The target was a co-chaperone DjlA N-terminal domain-containing protein from Bacillota, possibly a single domain of it.

Target sequence: MFLNMLNERESKDFLELALIAMNINGIIKESEKAVFQTYKMETGLQDYELVGKDYNQLVTVFQASTKKVKKAIIIELAGVLDADEEVDENERKWIEKLGIDWGFRNTEIRKMVRWVEDFNDLLKEGYEYINNR

Starting nanobody, numbered sequentially along the chain: QVQLVESGGGLVQAGGSLRLSCAASGRTDSIMSMGWFRQAPGKERDIVAAILWSGGSTYYADSVKGRFTISRDNAKNTVYLQMNSLKPEDTAVYYCNAVLRSPRGPWIYVSWGQGTQVTVSS

All structures and outcomes described here were predicted by a model, and none was measured in an experiment.

## Variant 1: positions 59 and 110

Mutating the nanobody from Y to T at position 59 and V to Y at position 110 was predicted to impair binding severely. In the parent, Y59 of CDR2 lay against target Q37 and M41, and V110 of CDR3 against target S31. The variant could not be placed reliably, so its contacts were unknown. A bulky ring may not have fitted at 110, but either mutation could have been responsible.

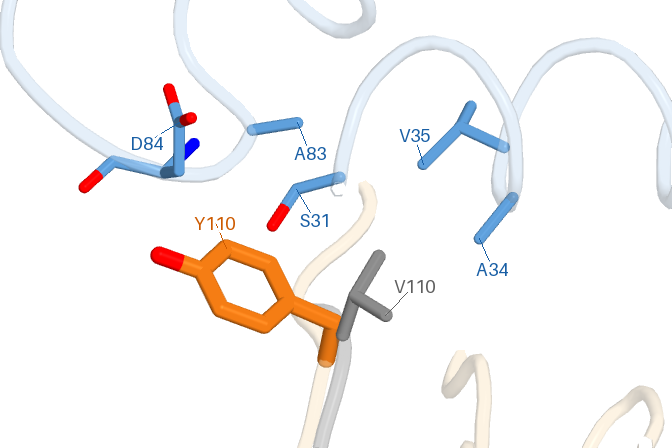
V to Y at position 110 near target S31, A34, V35, A83 and D84, with the old side chain gray, the new one orange and target residues blue. The close-ups each come from a single predicted structure, whose polar contacts are dashed; only those that persist from model to model count as bonds in the text.

## Variant 2: positions 99 and 109

With V to A at position 99 and Y to W at position 109, both in CDR3, the nanobody was less likely to bind, by the model. V99 had nestled against target A34, V35 and T38, whereas Y109 only grazed target A83 and L123. No dependable pose emerged. Alanine lacks valine's branches and may have left that largely nonpolar patch underfilled.

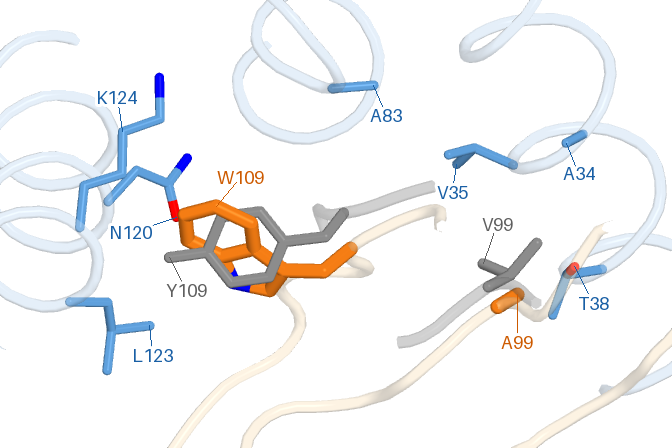
V to A at position 99 and Y to W at position 109, with target A34, V35, T38, A83 and L123.

## Variant 3: positions 59, 106 and 109

Y to S at position 59, P to V at position 106 and Y to F at position 109 left predicted binding about the same. S59 kept both of the tyrosine's partners and hydrogen-bonded to target Q37, while the neighboring T58 backbone bonded to target Q46. In CDR3, V106 stayed on target W115 and V116 but traded I75 for F119, and F109 remained peripheral. The ring at 59 thus appeared dispensable.

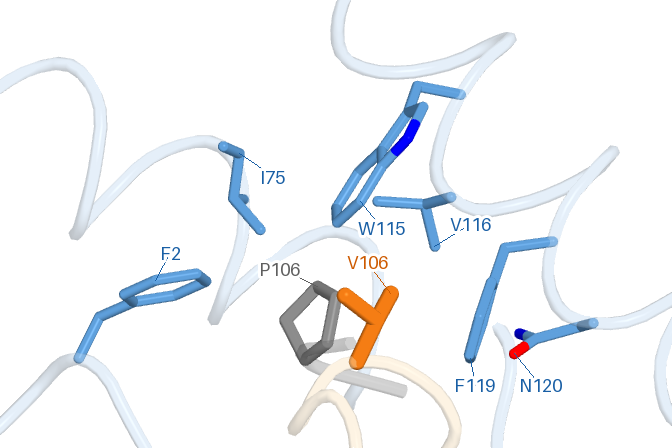
P to V at position 106, with target I75, W115, V116 and F119.

## Variant 4: positions 51, 106 and 110

The combination of I to L at position 51, P to V at position 106 and V to I at position 110 was predicted to destabilize the complex. L51 in CDR2 skimmed target M41, as isoleucine had. I110 reached beyond target S31 to V35 and A83, and the framework R45 backbone bonded to target K33. However, V106 lost target I75 without a replacement, and nanobody W107 left target V116. Extra bulk at 110 may have shifted the loop.

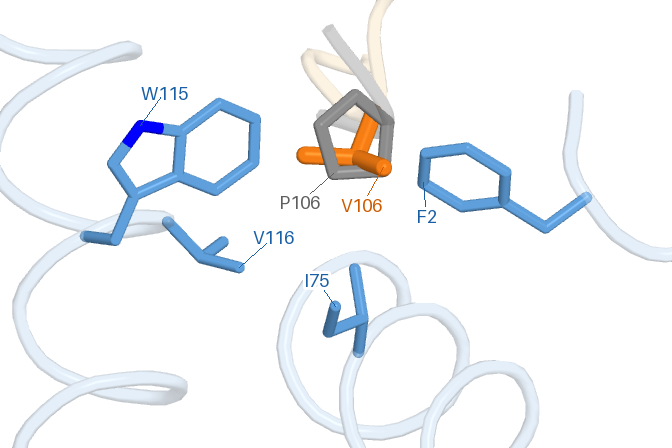
P to V at position 106, with target F2, I75, W115 and V116.

## Variant 5: positions 106 and 109

Predicted binding hardly moved after P to G at position 106 and Y to S at position 109. Glycine only brushed target W115 and V116, where proline had sat firmly, and nanobody W107 lost V116 too. S109 was as marginal as the tyrosine. The contacts did not explain why losing this hydrophobic packing cost so little.

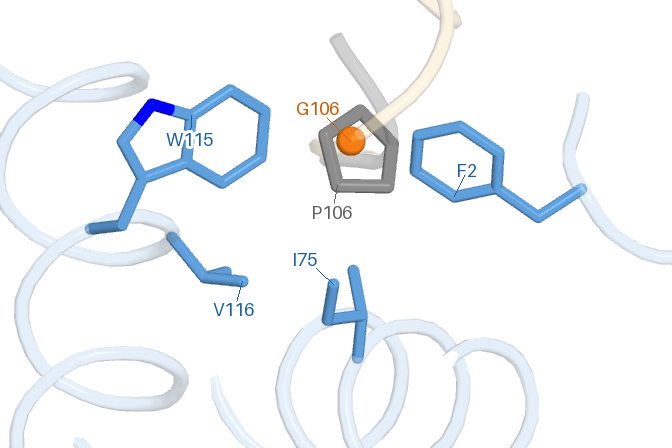
P to G at position 106, with target F2, I75, W115 and V116.

## Variant 6: positions 27, 107 and 109

A variant carrying R to K at position 27, W to M at position 107 and Y to F at position 109 was expected to bind about as well as the parent. In CDR1, K27 lost the arginine's hydrogen bond and most of its contact with target Y127. M107 retained target F119 and N120 and exchanged V116 for L123, which F109 also met. The R45 backbone again bonded to target K33. Flexible, nonpolar methionine seemed an adequate stand-in for tryptophan.

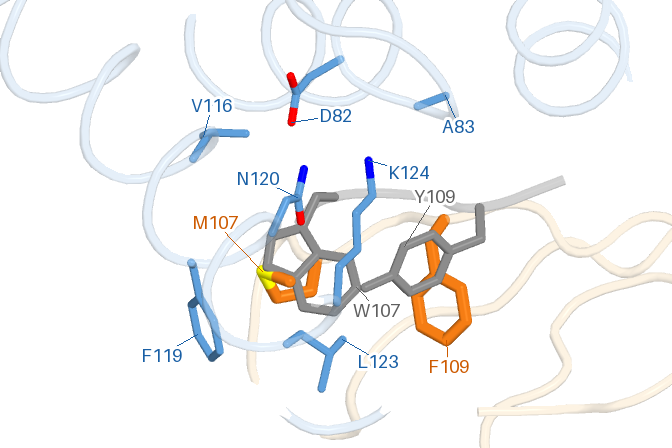
W to M at position 107 and Y to F at position 109, with target V116, F119, N120 and L123.

## Variant 7: positions 33, 99 and 105

Changing S to D at position 33, V to L at position 99 and G to S at position 105 made binding far less likely, by the model. The parent's S33, in CDR1, hydrogen-bonded to target T38, which V99 also touched, while G105 grazed target W115. The variant had no trustworthy pose. A new charge and a longer side chain may have disturbed the fit around T38.

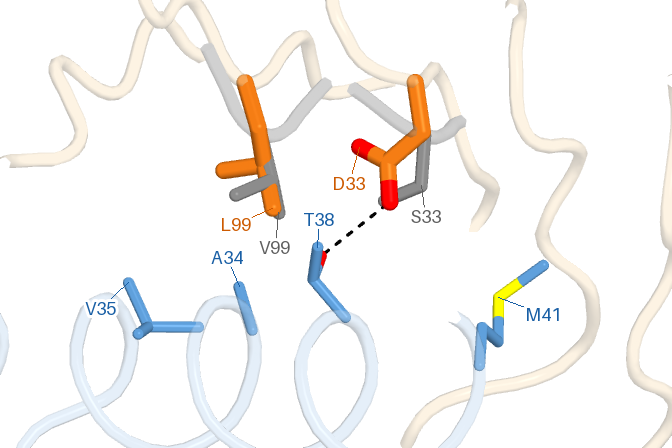
S to D at position 33 and V to L at position 99, with target A34, V35, T38 and M41.

## Variant 8: positions 52, 59 and 110

L to G at position 52, Y to R at position 59 and V to T at position 110 gave what was expected to be a much weaker binder. L52 and Y59 had both covered target M41, and V110 had rested on target S31. The model found no convincing arrangement for the variant. Removing one side chain and charging the other plausibly deprived M41 of its nonpolar cover, though T110 may also have contributed.

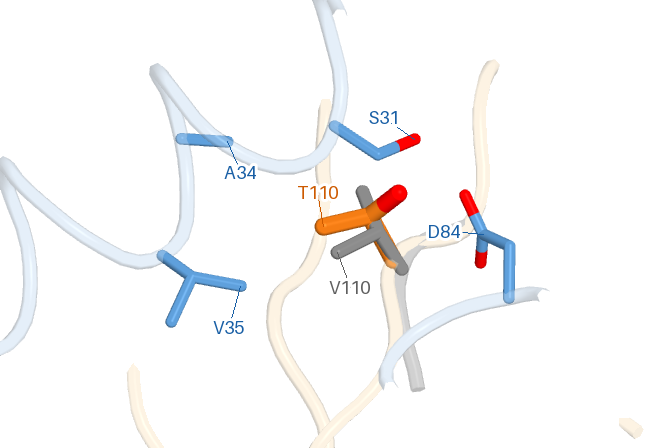
V to T at position 110, laid onto the parent's pose, with target S31, A34, V35 and D84.

## Variant 9: positions 30, 55 and 106

Together, S to L at position 30, G to D at position 55 and P to G at position 106 had little effect on the complex's predicted stability. L30 in CDR1 just reached target Y127, and position 55 in CDR2 still had no steady partner. G106 again gave up proline's packing. Nanobody M32 gained target E42 and the R45 backbone bonded to target K33, perhaps offsetting that loss.

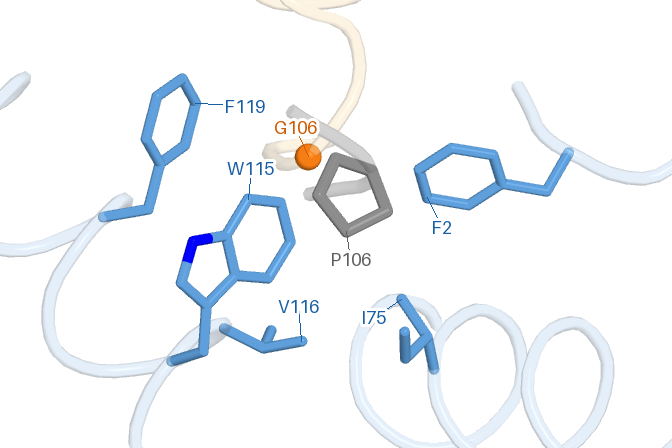
P to G at position 106, with target I75, W115, V116 and F119.

## Variant 10: positions 27 and 32

In CDR1, R to M at position 27 and M to S at position 32 were predicted to improve binding. M27 still lay against target Y127, without the hydrogen bond. S32 gave up methionine's contact with target T38 and hydrogen-bonded to target E42, a natural partner for a hydroxyl.

Elsewhere, nanobody R101 formed a salt bridge with E42, the P103 backbone bonded to that of target M1, and the R45 backbone bonded to target K33, although W107 left target V116. Engaging E42 probably helped, but neither mutation was tested alone. This variant became the parent.

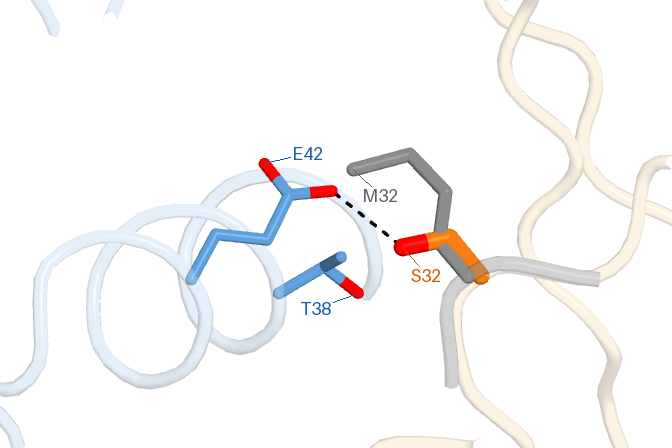
M to S at position 32, with target T38 and E42.

## Variant 11: positions 99, 102 and 106

The CDR3 mutations V to W at position 99, S to Y at position 102 and P to N at position 106 were predicted to destabilize the complex greatly. In the parent, V99 sat on target A34 and T38, S102 bonded backbone to backbone with target M1 and touched F119, and P106 lay among target I75, W115, V116 and F119. No reliable pose remained. The large rings may have crowded the interface, and polar asparagine may have suited the hydrophobic patch poorly.

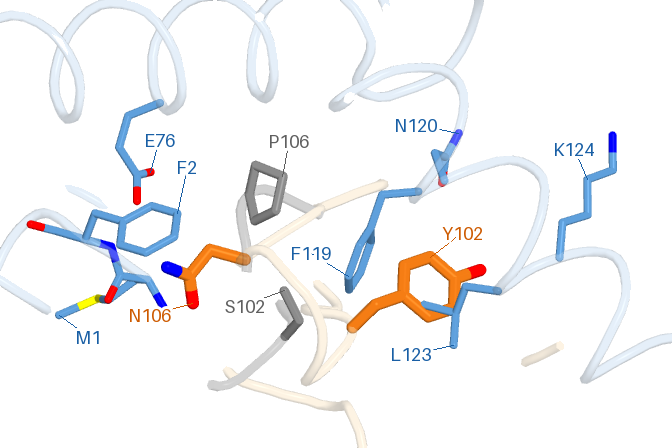
S to Y at position 102 and P to N at position 106, laid onto the parent's pose, with target M1, F2, E76 and F119.

## Variant 12: positions 107, 108 and 110

With W to S at position 107, I to L at position 108 and V to D at position 110, the nanobody was expected to be a weaker binder. S107 hydrogen-bonded to target N120 but abandoned F119 and L123. L108 kept target V35 and swapped A83 for Y39. D110 bonded to target S31, while framework W112 lost its own bond there and P103 lost its bond to target M1. The new polar contacts apparently could not repay these losses.

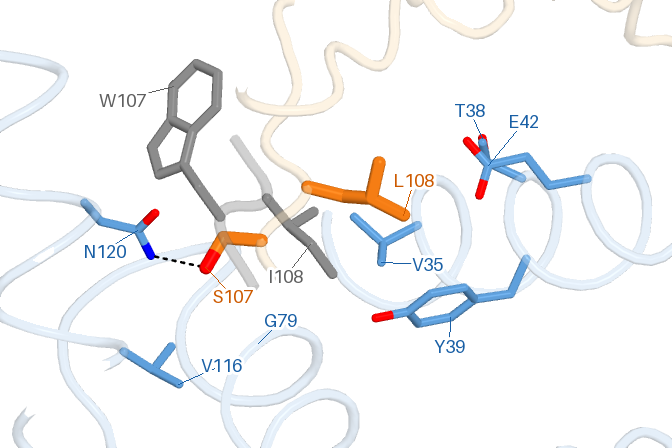
W to S at position 107 and I to L at position 108, with target V35, Y39, V116 and N120.

## Variant 13: positions 57, 59 and 103

Introducing S to K at position 57, Y to S at position 59 and P to R at position 103 made the nanobody more likely to bind, by the model. K57 in CDR2 lightly touched target G44 as well as M41 and Q46. S59 hydrogen-bonded to target Q37 and stayed on M41, while R103 preserved the backbone bond to target M1. Serine at 59 had also appeared in the neutral variant 3, so the added positive charges may have mattered on this acidic target. All three mutations were carried forward.

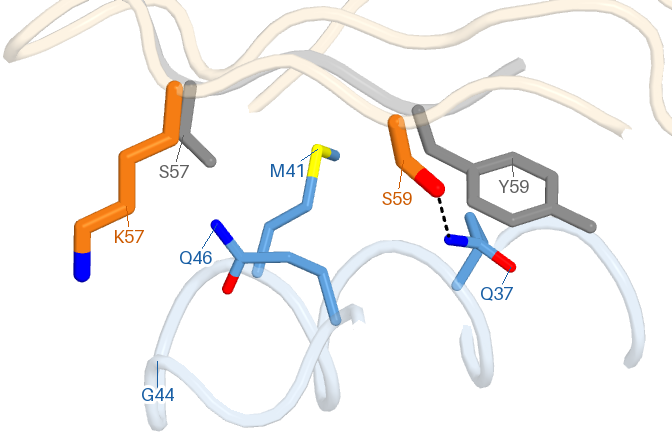
S to K at position 57 and Y to S at position 59, with target Q37, M41, G44 and Q46.

## Variant 14: positions 53, 104 and 109

W to V at position 53, R to P at position 104 and Y to S at position 109 were predicted to stabilize the complex. Position 53 in CDR2 had no steady partner before or after, and S109 lost a faint contact with target A83. P104 grazed target F2 in addition to M1 and F119. The clearest change was indirect: nanobody R103 exchanged its backbone bond to target M1 for a salt bridge with E42. Proline restricts the backbone and may have turned its neighbor toward that glutamate. This became the new parent.

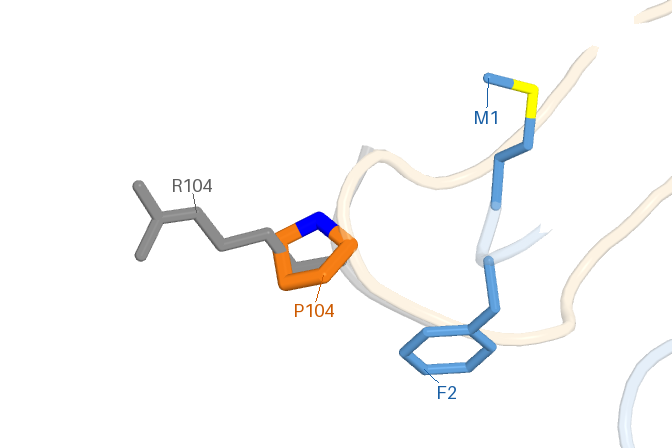
R to P at position 104, with target M1 and F2.

## Variant 15: positions 33, 51 and 99

Binding was predicted to be badly impaired by S to R at position 33, I to Y at position 51 and V to S at position 99. R33 kept the hydrogen bond to target T38 and spread onto Q37 and M41, while Y51 stayed marginal. S99 bonded to T38 but lost target A34. Despite some new packing elsewhere, R103 lost its salt bridge to target E42, S59 its packing on Q37, and I108 its contact with A83. Altering the fit around T38 may have displaced these neighbors.

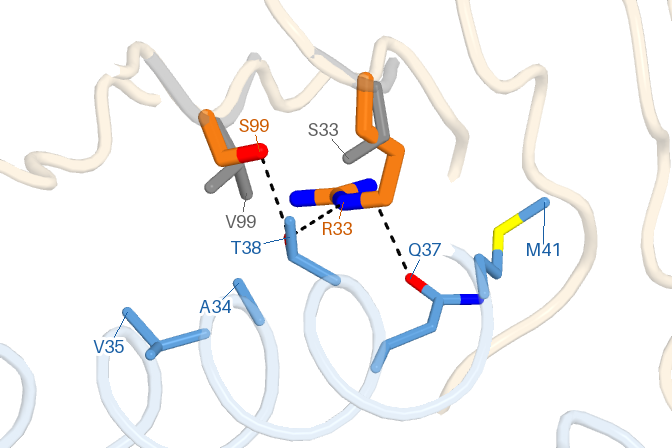
S to R at position 33 and V to S at position 99, with target A34, Q37, T38 and M41.

## Variant 16: positions 59, 105 and 106

After S to A at position 59, G to L at position 105 and P to E at position 106, the design was expected to be a far weaker binder. A59 could not hydrogen-bond to target Q37. L105 met target F2, W115 and F119 but lost glycine's backbone bond to M1. E106 left the hydrophobic patch, bonded to the M1 backbone and lay near the like charge of target E76, a probable source of repulsion. The bonds from nanobody S102 to M1 and R103 to E42 also disappeared.

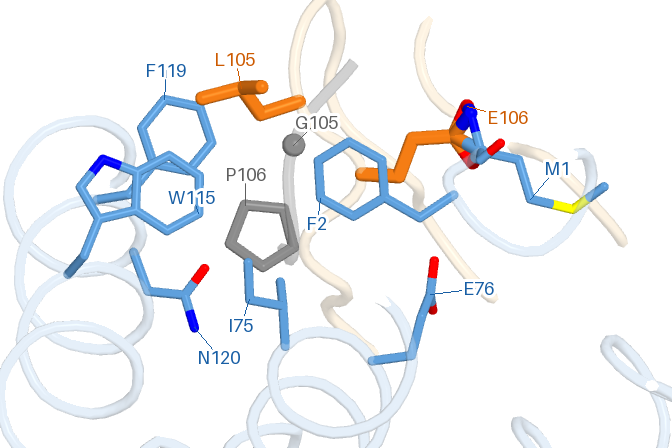
G to L at position 105 and P to E at position 106, with target M1, F2, E76, W115 and F119.

## What the predictions favored

The best design was variant 14, which included the mutations of variants 10 and 13. It had a confidently modelled interface and was expected to be a much stronger binder than the starting nanobody.

Final sequence: QVQLVESGGGLVQAGGSLRLSCAASGMTDSISSMGWFRQAPGKERDIVAAILVSGGKTSYADSVKGRFTISRDNAKNTVYLQMNSLKPEDTAVYYCNAVLRSRPGPWISVSWGQGTQVTVSS

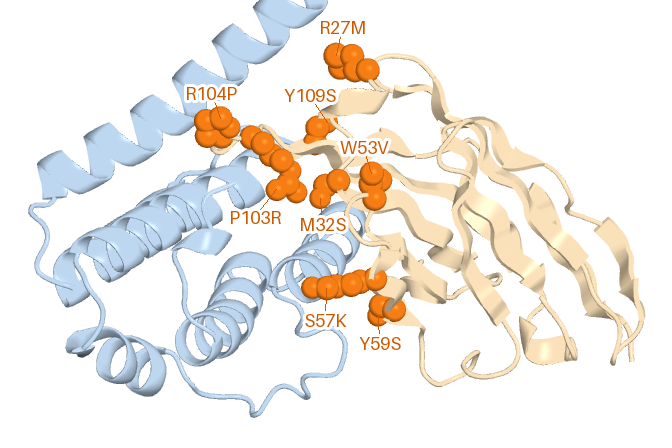
The final complex, with the target pale blue, the nanobody pale orange and side chains that differ from the start as orange spheres.

Along the target helix from E30 to E42, the predictions favored a close fit: serine at nanobody position 33 and valine at 99 against T38, valine at 110 against S31, and leucine at 52 against M41. Every variant altering one of these fared worse, although always alongside other mutations. Serine at 59 suited target Q37. The untested framework supplied salt bridges from E44 and D46 to target K33, and from R45 to target E30.

The predictions also favored hydrogen-bond donors and positive charge near the target's glutamates, with nanobody S32, R101 and R103 converging on E42 and R101 also pairing with E76. The backbones of S102 and G105 held target M1.

Nonpolar side chains suited the remaining patches: proline at 106 near target W115 and V116 (glycine was tolerated), tryptophan or methionine at 107 on F119 and L123, isoleucine at 108 on V35 and A83, and methionine at 27 on Y127. Positions 53 and 109 did not need their aromatic rings. The predictions argued against bulk around target T38, negative charge near E76, and trading hydrophobic packing for isolated hydrogen bonds.